The target is a STAS/SEC14 domain-containing protein from Paraglaciecola.

Target sequence: MNMIKPLDDSPAHYKIRINERLIVVRTKGTWTLQTDMAYLSELGEAMHSMRGNTWAVLVDMRGWIVPETVSASPFKLKTQLDRRNQKLECWIVDDLEQGNALLPYFQASGIVPKRFLEPTEAIAYLHQVKFVDDKVSFEQINRFLEGD

Starting minibinder: HLNLTPEERKELRERIIDALVASIERLGAAIAASTDPEDRERYADRQMKVLMKLFAVVRRERKLLTPEEEKEIQAKADRAEKIYFESEEVVKQ

Every structure and outcome here is predicted by computer, and no binding has been measured.

Trial 1. Glu81, in the binder's third helix, hydrogen-bonds to target Gln34. Is Glu81Pro predicted to retain, exceed or fall short of the binding of the parent sequence, the best design so far?

Result: It falls far short, with no reliable bound arrangement. Proline cannot make that side-chain bond and probably distorts the helix.

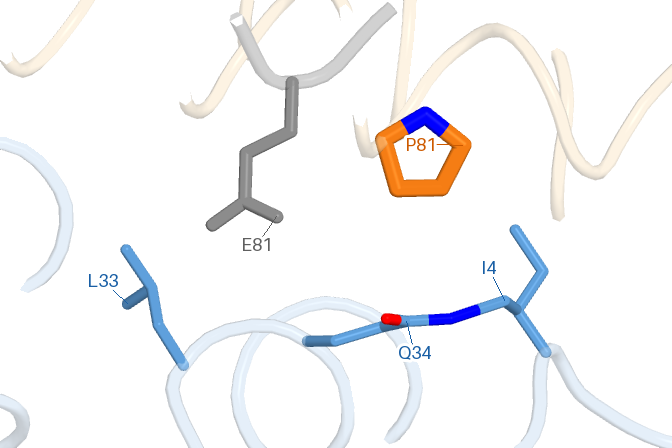
Glu81Pro is shown near target Ile4, Leu33 and Gln34, with the old side chain gray, the new one orange and target residues blue. Only one of the repeated predictions is pictured each time, with dashes for its possible hydrogen bonds; the text follows the consensus of the predictions, so the two can differ.

Trial 2. Binder Leu51, in the second helix, rests against target Met37, while Lys71, in the third, has no lasting contact. Should Leu51Phe + Lys71Ile bind worse than the parent sequence?

Result: Yes, it is predicted to bind far worse and cannot be placed with confidence. The ring may crowd Met37, but this trial cannot separate the mutations.

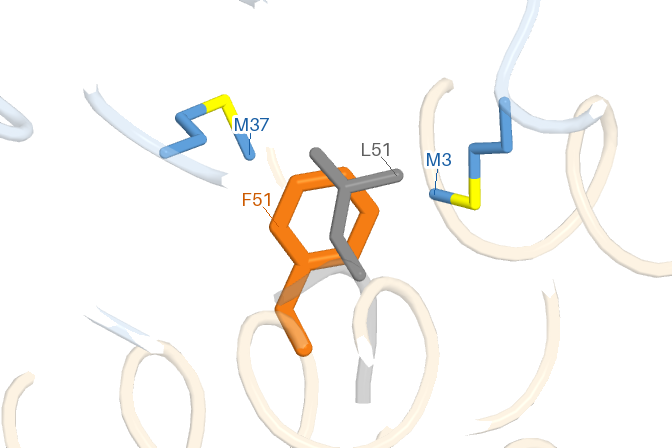
Leu51Phe is shown with target Met3 and Met37.

Trial 3. Can Glu81Ala, at the binder position that bonds to target Gln34, be ordered without fear of losing binding?

Result: No, predicted binding drops sharply, and the docking is uncertain. Alanine suits helices, so losing the glutamate side chain seems harmful in itself.

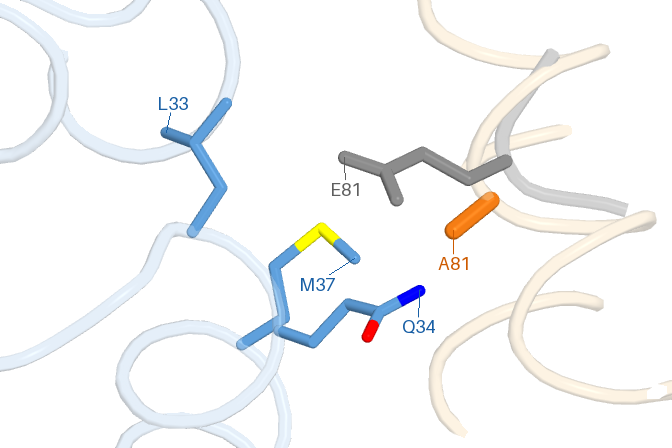
Glu81Ala is shown with target Leu33, Gln34 and Met37.

Trial 4. Arg59, in the binder's second helix, hydrogen-bonds to target His13 and the backbone of Tyr14, and leans on Tyr14. What does Arg59Glu do to predicted affinity?

Result: It raises it, and the mutation joins the parent sequence. Glu59 gives up those hydrogen bonds and lies against target Tyr14 and Ala38. Perhaps arginine's length or positive charge costs more than its bonds repay.

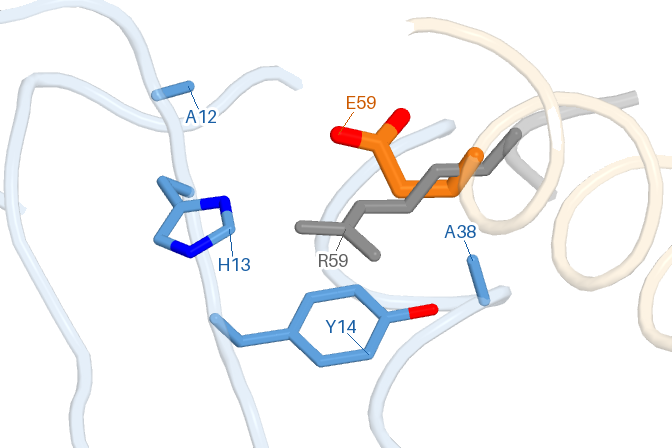
Arg59Glu is shown with target Ala12, His13, Tyr14 and Ala38.

Trial 5. Binder Glu59 now touches target Tyr14 and Ala38. Is Glu59Ile a good or bad idea for binding?

Result: Neither, as predicted binding holds about steady, and Glu59 stays. Isoleucine meets the same residues, though binder Arg60 loses a salt bridge to target Glu45. Negative charge appears unnecessary at position 59.

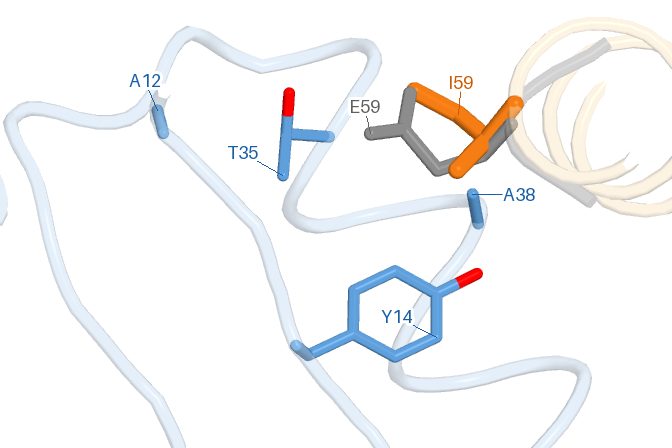
Glu59Ile is shown with target Ala12, Tyr14, Thr35 and Ala38.

Trial 6. Binder Leu51 sits against target Met37. Is Leu51Phe alone predicted to retain, exceed or fall short of the parent sequence's binding?

Result: It falls far short, with no dependable placement. The ring is enough to do the damage, probably because it is too bulky for this space.

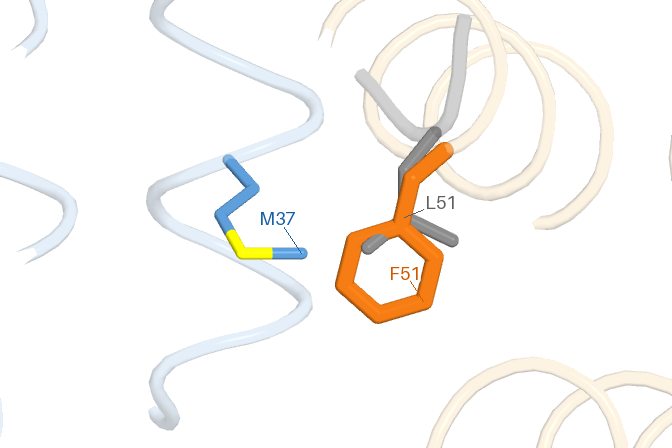
Leu51Phe is shown beside target Met37.

Trial 7. Phe55, in the binder's second helix, covers target Gln34, Met37 and Ala38. Should Phe55Leu bind worse than the parent sequence?

Result: Yes, it is predicted to bind worse. Leucine reaches the same residues, and binder Arg60 gains contact with target Glu42, but the smaller side chain likely covers this patch less fully.

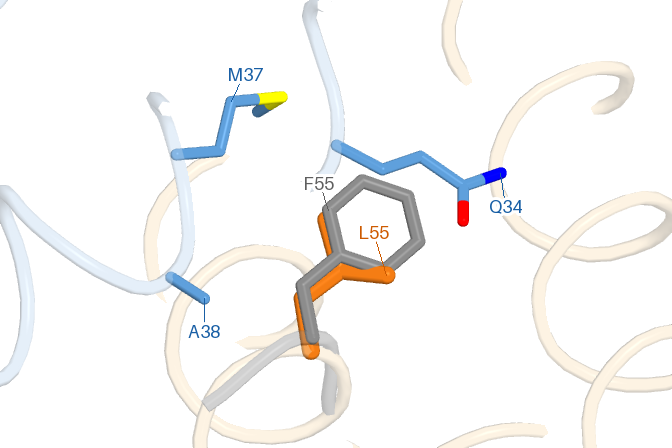
Phe55Leu is shown with target Gln34, Met37 and Ala38.

Trial 8. Binder Met48, in the second helix, nestles against target Phe75 and Lys78, and binder Asp78, in the third, hydrogen-bonds to target Gln34. Can Met48Pro + Asp78Gly be ordered without risking binding?

Result: No, predicted binding drops steeply. Pro48 only grazes the target, Gly78 has no stable contact, and binder Glu81 lets go of Gln34. Either mutation could also weaken its helix.

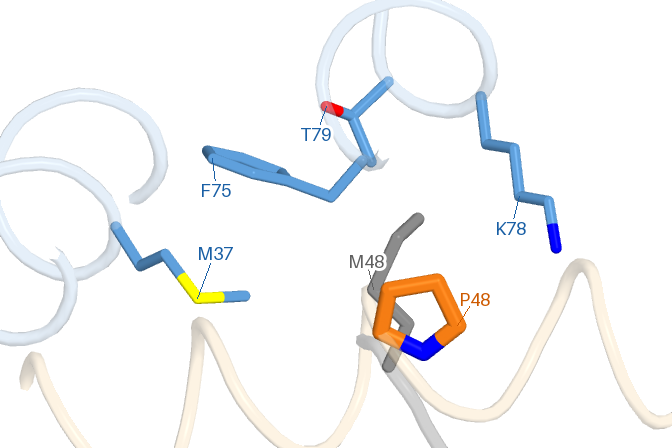
Met48Pro is shown with target Met37, Phe75, Lys78 and Thr79.

Trial 9. What does Asp78Ser, at that same binder partner of target Gln34, do to predicted affinity?

Result: It lowers it. Serine makes no lasting contact, and binder Glu81 again loses its bond to Gln34, suggesting that these acidic residues work together.

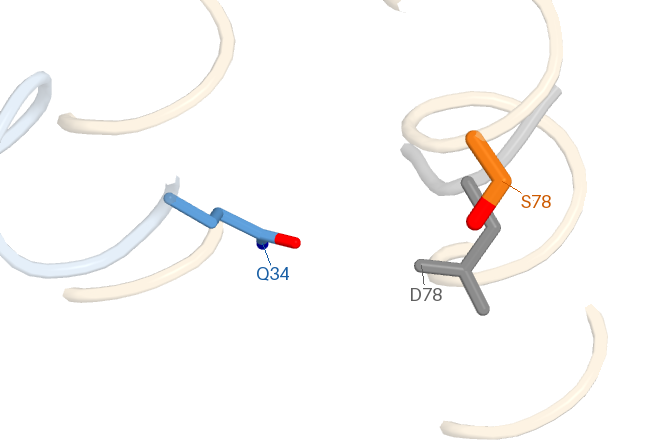
Asp78Ser is shown near target Gln34.

Trial 10. Asp39, in the binder's second helix, has no regular contact with the target. Is Asp39Glu a good or bad idea for binding?

Result: A good idea, since predicted affinity rises, and the mutation is kept. Glu39 also stays off the target, so contacts do not explain the gain. Glutamate's greater preference for helices might.

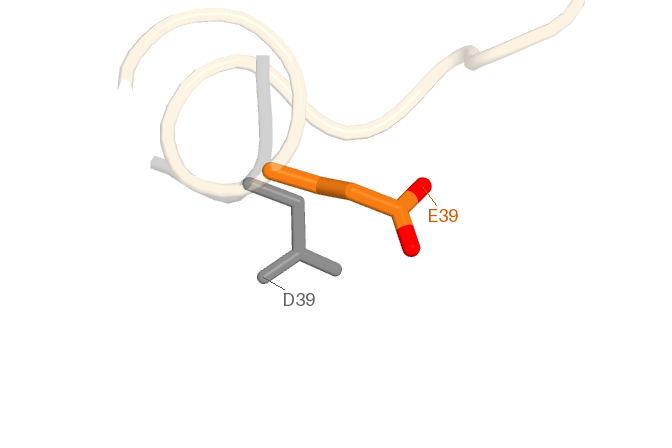
Asp39Glu is shown with no target residue near enough to draw.

Trial 11. In the binder's second helix, Met52 fits against target Met37, Leu40 and Ser41, and Arg60 forms a salt bridge with target Glu42. Is Met52Arg + Arg60Lys predicted to retain, exceed or fall short of the parent sequence's binding?

Result: It falls far short. Arg52 keeps Met37 and hydrogen-bonds to target Thr79 but leaves Leu40 and Ser41, while Lys60 touches Glu42 without the salt bridge. Charge in a largely nonpolar patch and the lost ion pair could both contribute.

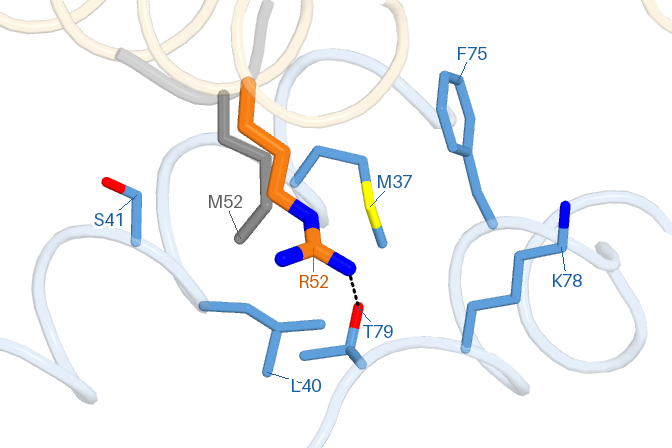
Met52Arg is shown with target Met37, Leu40, Ser41, Phe75, Lys78 and Thr79.

Trial 12. Binder Ala22, in the first helix, has no lasting target contact, while Phe85, in the third, lies against target Leu33. Should Ala22Asp + Phe85Leu bind worse than the parent sequence?

Result: No, it is predicted to bind better, and both mutations carry forward. Asp22 stays off the target and Leu85 only brushes Leu33, but binder Glu81 now meets Leu33 and binder Glu41 forms a salt bridge with target Lys78. The binder may seat differently, though neither mutation can be credited alone.

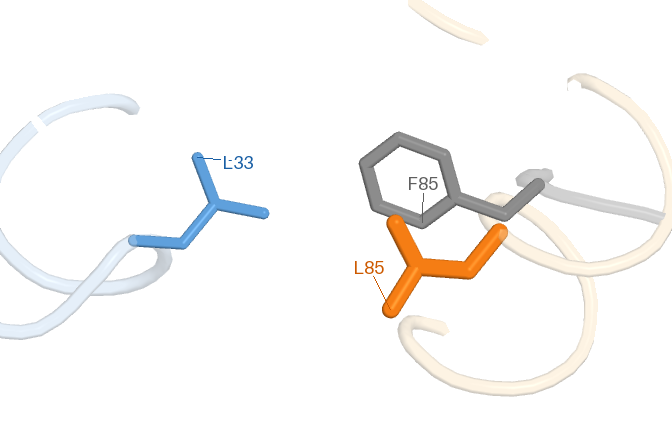
Phe85Leu is shown beside target Leu33.

Trial 13. Binder Met52 contacts target Met37, Leu40 and Ser41, and binder Glu59 contacts target Tyr14 and Ala38. Can Met52Asn + Glu59Leu be ordered without risking binding?

Result: No, predicted binding falls heavily, and no trustworthy complex emerges. Since position 59 tolerates isoleucine, the short, polar Asn52 is the likelier cause, although it is not tested alone.

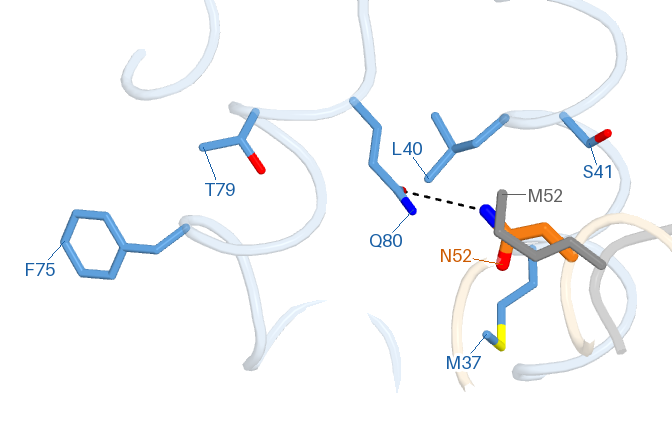
Met52Asn is shown with target Met37, Leu40, Ser41, Phe75, Thr79 and Gln80.

Trial 14. Tyr84, in the binder's third helix, just grazes target Phe75. What does Tyr84Ile do to predicted affinity?

Result: It lowers it greatly. Binder Ile84 and Leu85 both settle against Phe75, but binder Met48, Glu59 and Asp78 lose target Lys78, Ala38 and Gln34, respectively. Closer local contact may pull the wider interface out of position.

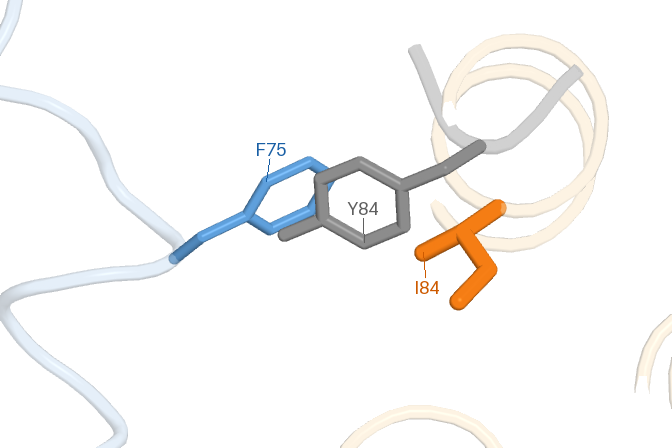
Tyr84Ile is shown beside target Phe75.

Trial 15. Binder Met48 touches target Phe75 and Lys78, and binder Arg60 pairs with target Glu42. Is Met48His + Arg60Phe a good or bad idea for binding?

Result: A bad idea, with a large predicted drop. His48 keeps Phe75 and hydrogen-bonds to target Thr79, but Phe60 finds no stable partner and binder Glu41 loses target Lys78. The missing salt bridges may matter, though the mutations' effects cannot be separated.

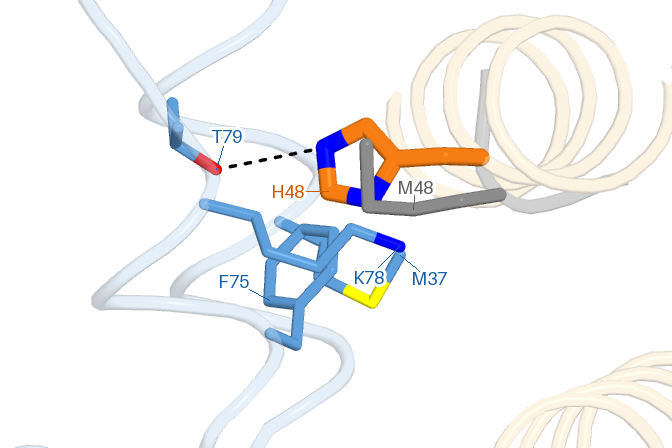
Met48His is shown with target Met37, Phe75, Lys78 and Thr79.

Trial 16. In the binder's third helix, Ala77 skims target Gln34 and Asp78 hydrogen-bonds to it. Is Ala77Gly + Asp78Glu predicted to retain, exceed or fall short of the parent sequence's binding?

Result: It falls far short. Neither new residue holds the target, and binder Gln74 and Glu81 lose their bonds to Gln34 too. Glycine's flexibility, glutamate's extra length or both may upset this network.

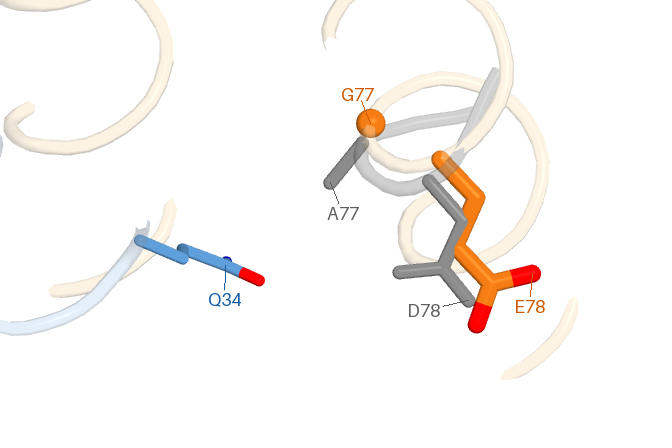
Ala77Gly + Asp78Glu is shown near target Gln34.

The best design overall is Ala22Asp + Asp39Glu + Arg59Glu + Phe85Leu, predicted to bind far better than the start through a confidently modelled interface.

Final sequence: HLNLTPEERKELRERIIDALVDSIERLGAAIAASTDPEERERYADRQMKVLMKLFAVVERERKLLTPEEEKEIQAKADRAEKIYLESEEVVKQ

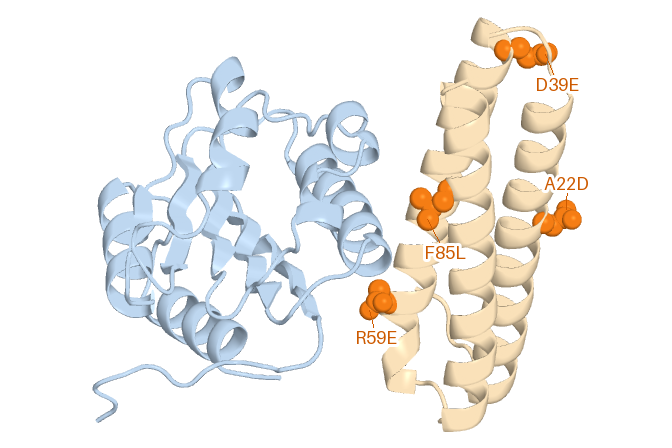
The final complex is shown with the target pale blue, the binder pale orange and the changed side chains as orange spheres.

For this target, the predictions favor a nonpolar center on the binder's second helix. Leu51, Met52 and the broad ring of Phe55 surround target Met37, and Met48 covers target Phe75 and Lys78. Around this center they favor polar partners: binder Gln74, Asp78 and Glu81 hydrogen-bond to target Gln34, binder Arg60 pairs with target Glu42, and binder Glu41, Asp45 and Glu88 pair with target Lys78. Position 59, against target Tyr14 and Ala38, does better with glutamate or isoleucine than with arginine.

The predictions disfavor a ring at binder position 51, a smaller side chain at 55, shortening Asp78 or Glu81, and replacing Tyr84 with isoleucine. On the weaker evidence of paired mutations, they also disfavor polar replacements for Met48 or Met52, loss of Arg60, and glycine in the third helix near target Gln34.